# Editing a nanobody against Mediator subunit 20

The target was Mediator of RNA polymerase II transcription subunit 20 from Caenorhabditis briggsae.

Target sequence: MGVSWVFEAEQTAKSVERILEGIGAELMGQFQVDVIPYNPATPSTDYATNIVMHHSKCPQSTFSICPKTDFRVSPKAVCDRGFDLILGKLAGGLVIDNAGKIEINGNEYNIHSDWTVRVGTATQGTTVKGVVVEVEYDPTVIIVQCREMMAEFIKQVFNKYHETQPEIFKITEKPERYSTLDTMWQYLQIAAKLRKKT

Starting nanobody, numbered sequentially: EVQLVESGGGLVQPGGSLRLSCAASGFLFIIDNMSWVRQAPGKGLEWVATIKYFLGKKDYVDSVKGRFTISRDNAKKSLYLQMNSLRAEDTAVYYCAKNHGRSDDNFYRGQGTLVTVSS

The two are predicted to dock like this:
């Protein structure tokens, strides 16, 4: 997995896909991401919501983040696919919030082997909440090697500006090695924003 | 549609210098590897140099190493070839190309610019 830039599109999913087809992108298949809150069973300010996430690109992984003020201080883990079952068995700990679940379903495209673009519709229950785009540059996990190139790609292809820049891309300290958890943090942030929309 | 427009060719004496330019449009230049290829009179196409879009890695045919420098400007969507210490065997039509100078179905080039190295 490479470096990803995830953002909410202002265009429809169909419109974004038409743009990708126009620049020669090849449809590779479908993708899915889900973002599932688990809340403390008892009301307490001492307990933190745990966000459990899956990405279809990593079918054997469950991603768990307890979001704090930013990614660096948020407790996080990559677990196997059995983790969800364990959380469901912890009586008195965490309760799944099915009503808060965000699902992102859509299509995956490839451009020149190096670029993968995922375009999905985000839903909460039966309600459409928005369109989410993930742009992945596969050849590196070093953010500084690709950050400016990815920003220019997004600007030229999607007519987007740097204000969509993920938090991780603003870090200038070394090492800037990117992991899948950085991608899932971006999905967590977007899902939180989308839940607030009417 | 893809368009590549070469310029900067001309007549120059051996040991002289020229700078070739290529203006690109109609494709996503910033994610494409770009090449210079040349064709001497009565001969086939010869690959000269490539510059990759990722990190700007450069590669050259042995006969021009140390004399030619390939470069690109992504903001101007332009490709360049600085040619120094020119020799008679460098006389050719020079083409800007995408898809790396291989003979395949996706090879695109412009009309070319003539470089003549003659005393």
């Amino acid at each position: 997995m490479g470096v990803s830039w995830v953002f909410e599109a202002e265009q429809t999913a169909k419109s974004v896909e038409r743009i990708l087809e126009g620049i020669g992108a090849e449809l590779m298949g479908q993708f899915q991401v889900d973002v599932i809150p688990y809340n403390p069973a008892t009301p307490s300010t001492d307990y933190a919501t745990n966000i459990v996430m899956h990405h279809s690109k990593c079918p054997q992984s469950t991603f768990s983040i307890c979001p704090k003020t930013d990614f660096r201080v948020s407790p996080k883990a990559v677990c196997d696919r059995g983790f969800d079952l364990i959380l469901g068995k912890l009586a008195g700990g965490l309760v799944i919030d099915n009503a808060g679940k965000i699902e992102i379903n859509g299509n995956e495209y490839n451009i020149h082997s190096d670029w993968t673009v995922r375009v999905g519709t985000a839903t909460q229950g039966t309600t459409v909440k928005g369109v989410v785009v993930e742009v992945e540059y596969d050849p590196t996990v070093i953010i500084v090697q690709c950050r400016e190139m990815m920003a220019e790609f997004i600007k030229q292809v999607f007519n987007k500006y740097h204000e969509t820049q993920p938090e991780i891309f603003k870090i200038t300290e070394k090492p800037e090695r990117y992991s899948t958890l950085d991608t899932m943090w971006q999905y967590l942030q977007i899902a939180a924003k989308l839940r607030k929309k009417t | 549609e893809v368009q590549l427009v070469e310029s900067g060719g001309g007549l120059v004496q051996p040991g002289g210098s020229l700078r070739l330019s290529c203006a690109a449009s109609g494709f996503l230049f910033i994610i494409d590897n770009m090449s210079w290829v040349r064709q001497a009179p009565g001969k086939g196409l010869e690959w000269v140099a490539t510059i990759k879009y990722f990190l700007g890695k450069k590669d050259y045919v042995d006969s021009v190493k140390g004399r030619f420098t390939i470069s690109r400007d992504n903001a101007k969507k332009s490709l360049y070839l600085q040619m120094n210490s020119l020799r008679a065997e460098d006389t050719a039509v020079y083409y800007c190309a995408k898809n790396h100078g291989r003979s395949d179905d996706n090879f695109y080039r412009g009309q070319g610019t003539l470089v003549t190295v003659s005393s």

All structures and outcomes here were predicted by computer, and none was confirmed by experiment.

## The CDR2 aromatics and their neighbours

The first mutant changed the binder's tyrosine 53 to histidine and phenylalanine 54 to leucine, and it came out behind the starting design in the prediction. In CDR2, Tyr53 had hydrogen-bonded to target Asp114 and Trp115 and rested against Tyr137 and Met149. Phe54 had covered target Tyr137, Thr140, Gln145 and Met149. The smaller replacements may have filled this surface poorly, but the mutant could not be placed reliably. The starting sequence remained the working design.

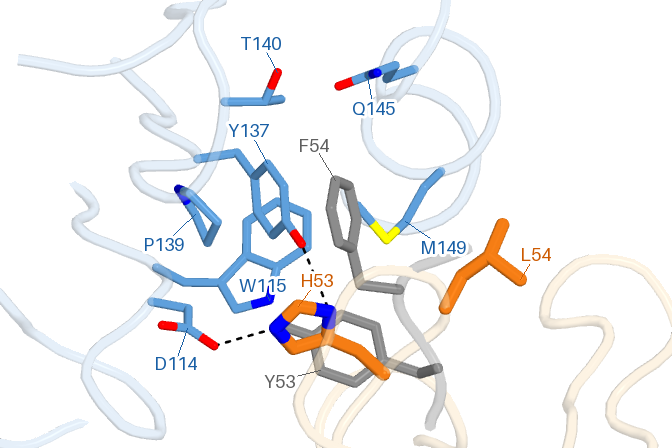
Tyrosine 53 to histidine and phenylalanine 54 to leucine, with old side chains gray, new ones orange and target residues, including Trp115 and Tyr137, blue. The close-ups each come from a single predicted structure, whose polar contacts are dashed; the text goes by what most predictions agree on, which may be fewer bonds.

Changing isoleucine 30 to glutamine, aspartate 32 to leucine and tyrosine 53 to tryptophan had a negative predicted effect. In CDR1, Ile30 had lain against Glu152, Phe153 and Gln156 on a target helix, while Asp32 only grazed target His112. No trustworthy arrangement emerged. Added polarity at 30 or bulk at 53 could have been responsible, but the edits could not be separated.

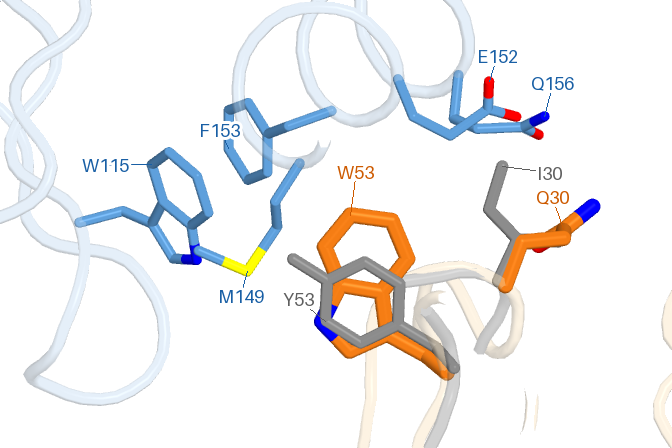
Tyrosine 53 to tryptophan and isoleucine 30 to glutamine near target Trp115 and Phe153, with the old binder overlaid on the new pose.

With phenylalanine 54 to valine alone, computed binding went down. The binder's placement became uncertain, plausibly because a short, branched side chain could not span target Tyr137 and Gln145 as the ring had.

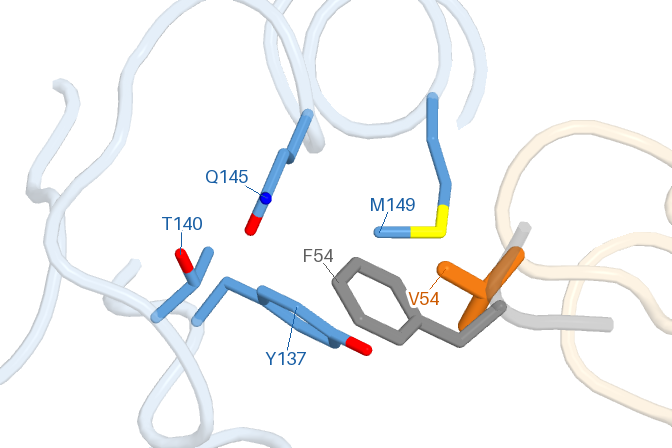
Phenylalanine 54 to valine beside target Tyr137, Thr140, Gln145 and Met149.

A mutant combining isoleucine 30 to arginine, tyrosine 53 to leucine and phenylalanine 54 to leucine came out far behind in the prediction. It removed both CDR2 rings and put a charge where Ile30 had met target Phe153. Either change may have disturbed the packing, though there was no dependable structure to inspect.

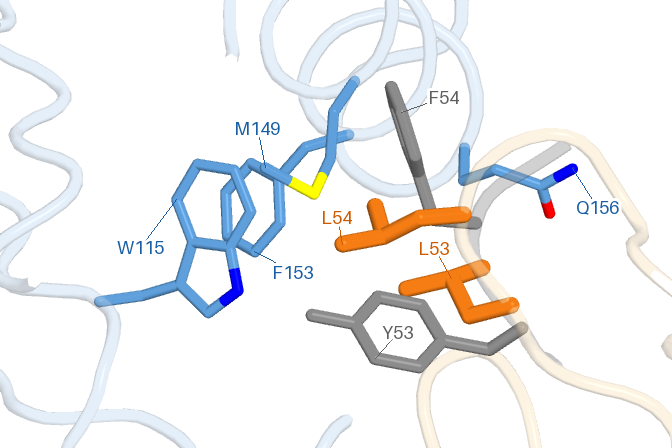
Phenylalanine 54 and tyrosine 53 each changed to leucine, near target Trp115 and Met149, with the old binder overlaid on the new pose.

Lysine 52 to arginine left computed binding about level. Neither side chain made lasting contact from this CDR2 position, which probably explained the tolerance. Elsewhere, binder Asp32 gained a hydrogen bond to target His112, and Ile30 lost touch with target Gln156. The working design kept its lysine.

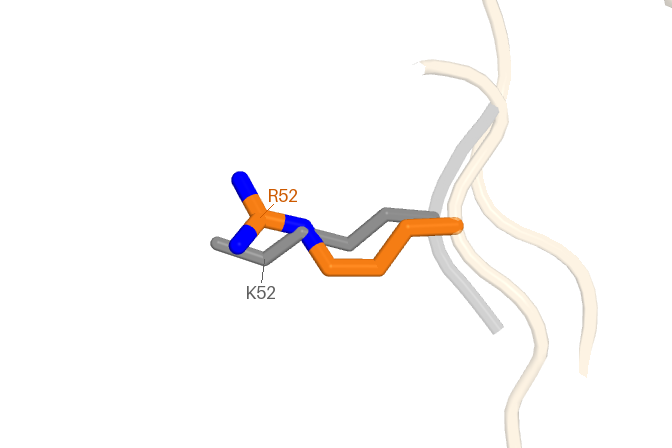
Lysine 52 to arginine, with no target residue near enough to draw.

## CDR1, the target helix and His112

Isoleucine 31 to methionine, paired with phenylalanine 54 to methionine, was expected to hurt. Binder Ile31 had nestled among target His112, Trp115 and Phe153, with a backbone hydrogen bond to His112. Flexible methionines may have fitted less snugly than the stiffer originals, but their contacts could not be established. Neither edit was kept.

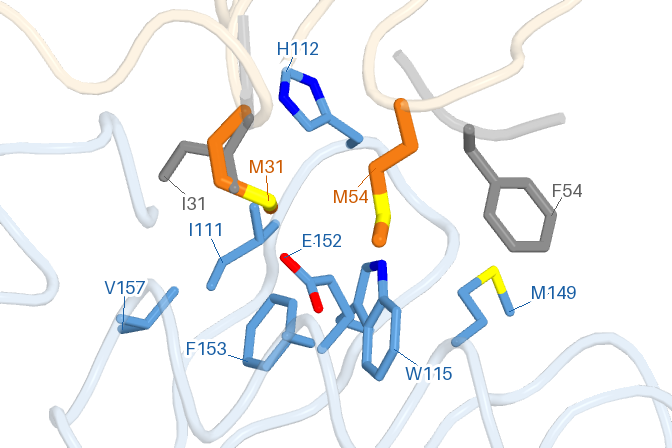
Isoleucine 31 and phenylalanine 54 each changed to methionine, near target Trp115 and Phe153, with the old binder overlaid on the new pose.

When isoleucine 30 was changed to leucine, computed binding went up, and this mutant became the working design. Leu30 met the same target residues, Glu152, Phe153 and Gln156, while binder Ile31 lost its backbone hydrogen bond. The contacts therefore did not explain the gain. Leucine branches farther from the backbone and may have sat more comfortably against the helix.

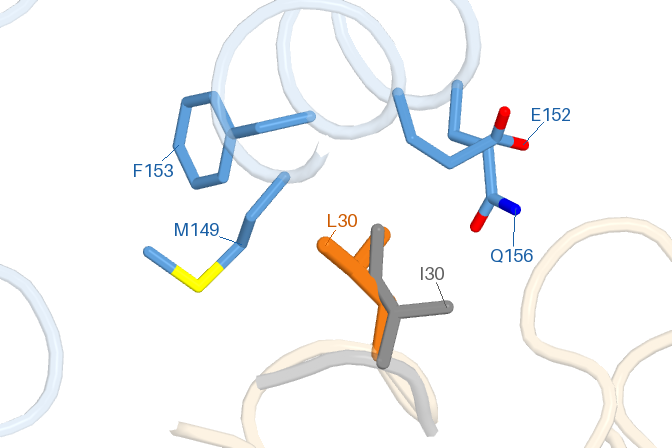
Isoleucine 30 to leucine against target Glu152, Phe153 and Gln156.

For leucine 30 to valine, the predicted effect was negative, so leucine stayed. Valine kept the same helix partners, binder Lys77 reached target Gln156, and binder Arg102 formed a salt bridge with target Glu26. Valine, like isoleucine, branches next to the backbone, and both trailed leucine, suggesting that shape mattered here.

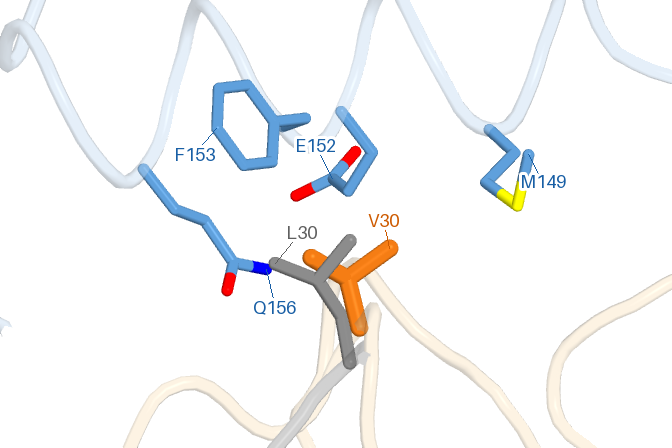
Leucine 30 to valine against target Glu152, Phe153 and Gln156.

Isoleucine 31 to serine made little predicted difference and was not retained. Serine gave up packing against target His112 and Phe153 but stayed against Trp115 and hydrogen-bonded to it. Binder Leu28 shifted from target Val157 to Ile111, Leu30 shifted from target Gln156 to Met149, and Tyr53 gained a hydrogen bond to target Tyr137. The new polar contacts may have offset the lost hydrophobic surface.

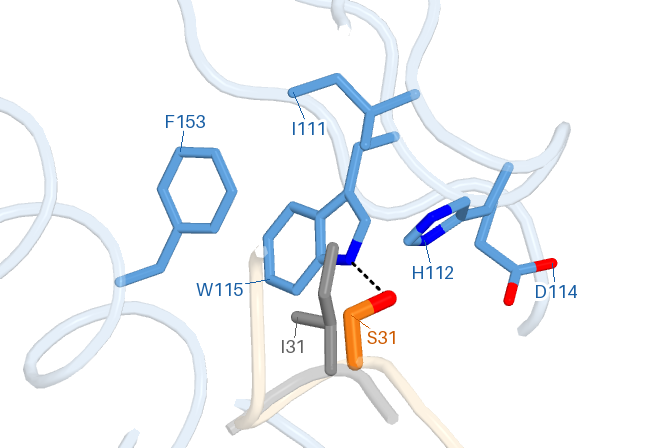
Isoleucine 31 to serine near target His112, Trp115 and Phe153.

Together, aspartate 32 to tyrosine and asparagine 106 to aspartate came out ahead in the prediction, and both entered the working design. Tyr32 leaned on target His112, which aspartate had only brushed. Binder Tyr53 also reached that histidine, and Ile31 regained its backbone hydrogen bond to it. Position 106, in CDR3, made no stable contact before or after. Better enclosure of His112 was a plausible explanation, although neither edit was tested alone.

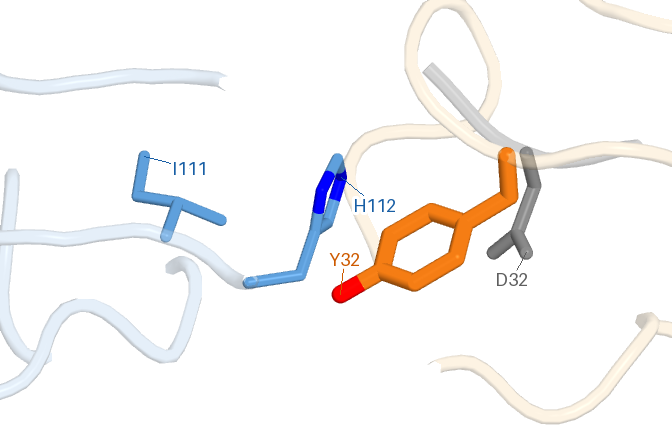
Aspartate 32 to tyrosine beside target Ile111 and His112.

## CDR3, Tyr53 and the surface around Asp114

Computed binding held steady with serine 103 to aspartate, aspartate 105 to threonine and aspartate 106 back to asparagine. None of these CDR3 positions consistently touched the target in either form. Binder His100 gained packing against target His112, and Arg102 hydrogen-bonded to target Asn110 and the His112 backbone. These extra contacts brought no net predicted benefit, and the working design stood.

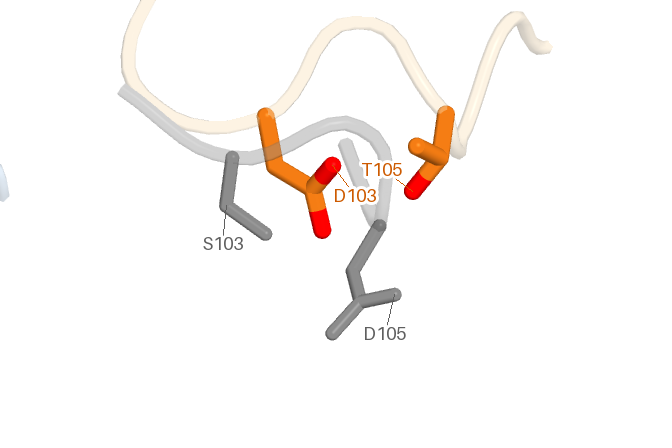
Serine 103 to aspartate and aspartate 105 to threonine, with no target residue near enough to draw.

Tyrosine 53 to phenylalanine sent computed binding sharply down. In the working design, Tyr53 lay among target His112, Trp115, Tyr137 and Met149 and hydrogen-bonded to Asp114 and Tyr137. The edit removed only the hydroxyl, yet the binder no longer settled into a credible position. This suggested that the hydroxyl's hydrogen bonds anchored the ring, and tyrosine was kept.

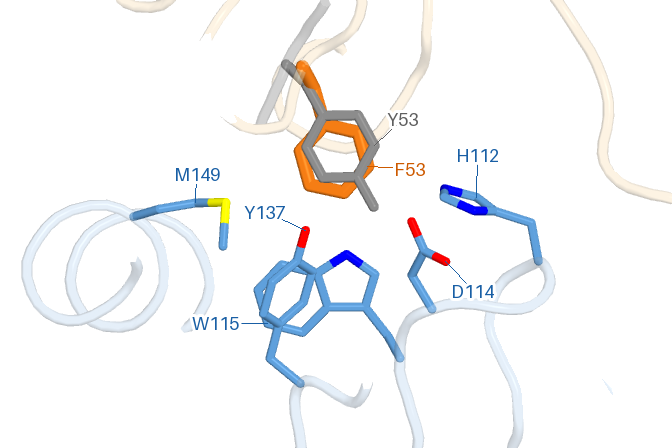
Tyrosine 53 to phenylalanine among target Asp114, Trp115 and Tyr137.

Asparagine 99 to histidine, histidine 100 to glutamate and aspartate 105 to threonine were together expected to help slightly, and all were carried forward. These CDR3 positions had no persistent target contact before or after. However, binder Arg102 gained a salt bridge with target Asp114, and Tyr53 a hydrogen bond to target Trp115. The edits may have acted indirectly, by adjusting the loop.

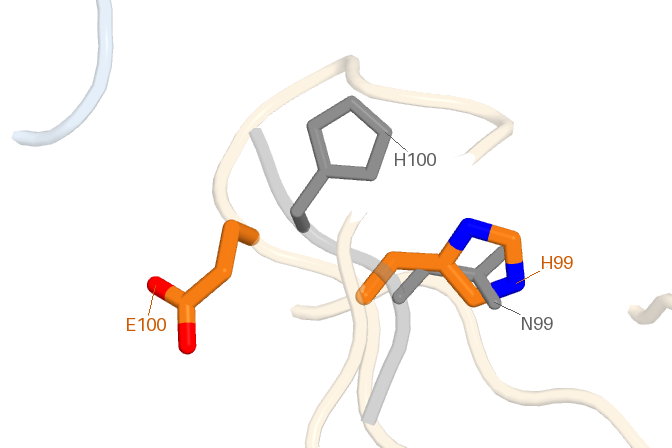
Asparagine 99 to histidine and histidine 100 to glutamate, with no target residue near enough to draw.

The combination of tyrosine 32 to glutamine, tyrosine 53 to arginine and arginine 102 to asparagine had a strongly negative predicted effect and was dropped. It removed both rings flanking target His112 and the charge paired with target Asp114, leaving no reliable model of the complex. Losing Tyr53 could have sufficed, judging from the phenylalanine mutant, but each edit's share was unknown.

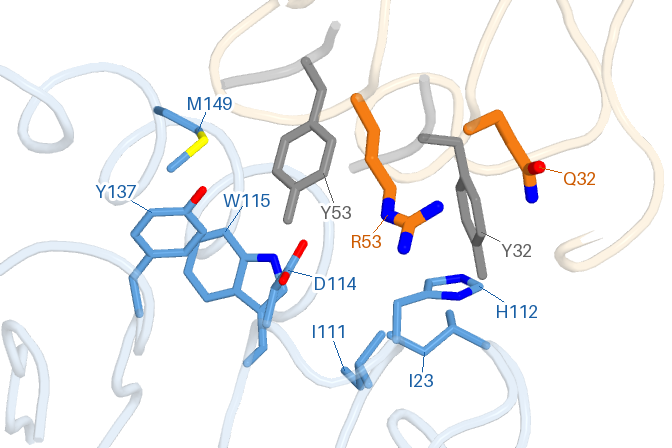
Tyrosine 53 to arginine and tyrosine 32 to glutamine near target His112, Asp114 and Trp115.

On its own, arginine 102 to serine came out about even in the prediction. The salt bridge gave way to glancing contact with target His112, Ser113 and Asp114. That charge pair apparently contributed little, as is common when water competes for both partners. The working design kept arginine.

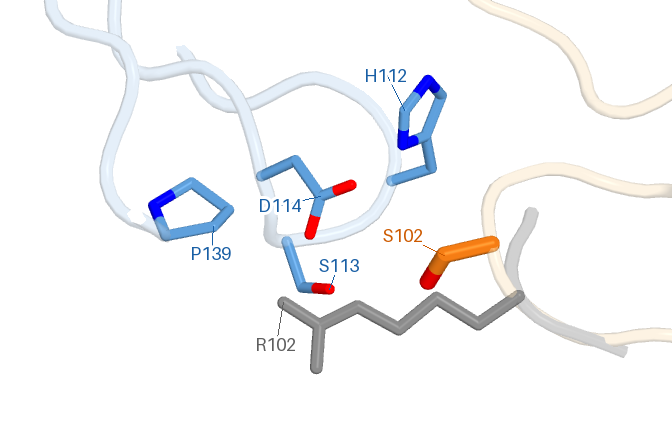
Arginine 102 to serine near target His112, Ser113 and Asp114.

## The whole interface

The best design came out far ahead of the start in the prediction. It carried isoleucine 30 to leucine, aspartate 32 to tyrosine, asparagine 99 to histidine, histidine 100 to glutamate, aspartate 105 to threonine and asparagine 106 to aspartate.

Final sequence: EVQLVESGGGLVQPGGSLRLSCAASGFLFLIYNMSWVRQAPGKGLEWVATIKYFLGKKDYVDSVKGRFTISRDNAKKSLYLQMNSLRAEDTAVYYCAKHEGRSDTDFYRGQGTLVTVSS

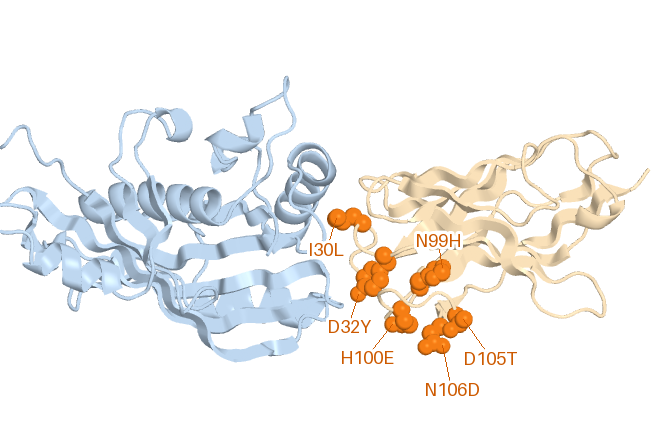
The final complex, with the target pale blue, the binder pale orange and side chains that differ from the start as orange spheres.

The predictions favored an interface carried by CDR1 and CDR2. Binder position 53 called for tyrosine, offering a ring for packing and a hydroxyl for target Asp114. Position 54 did best with phenylalanine. Leucine suited position 30, joining Leu28 on the target helix around Phe153, while position 31 accepted isoleucine or serine. Tyrosine at 32, against target His112, was favored in company with binder Asp106. Position 52 and CDR3 were more forgiving.

The predictions argued against removing the Tyr53 hydroxyl, shrinking positions 30 or 54 to valine, or assuming that an extra hydrogen bond or salt bridge would improve a design.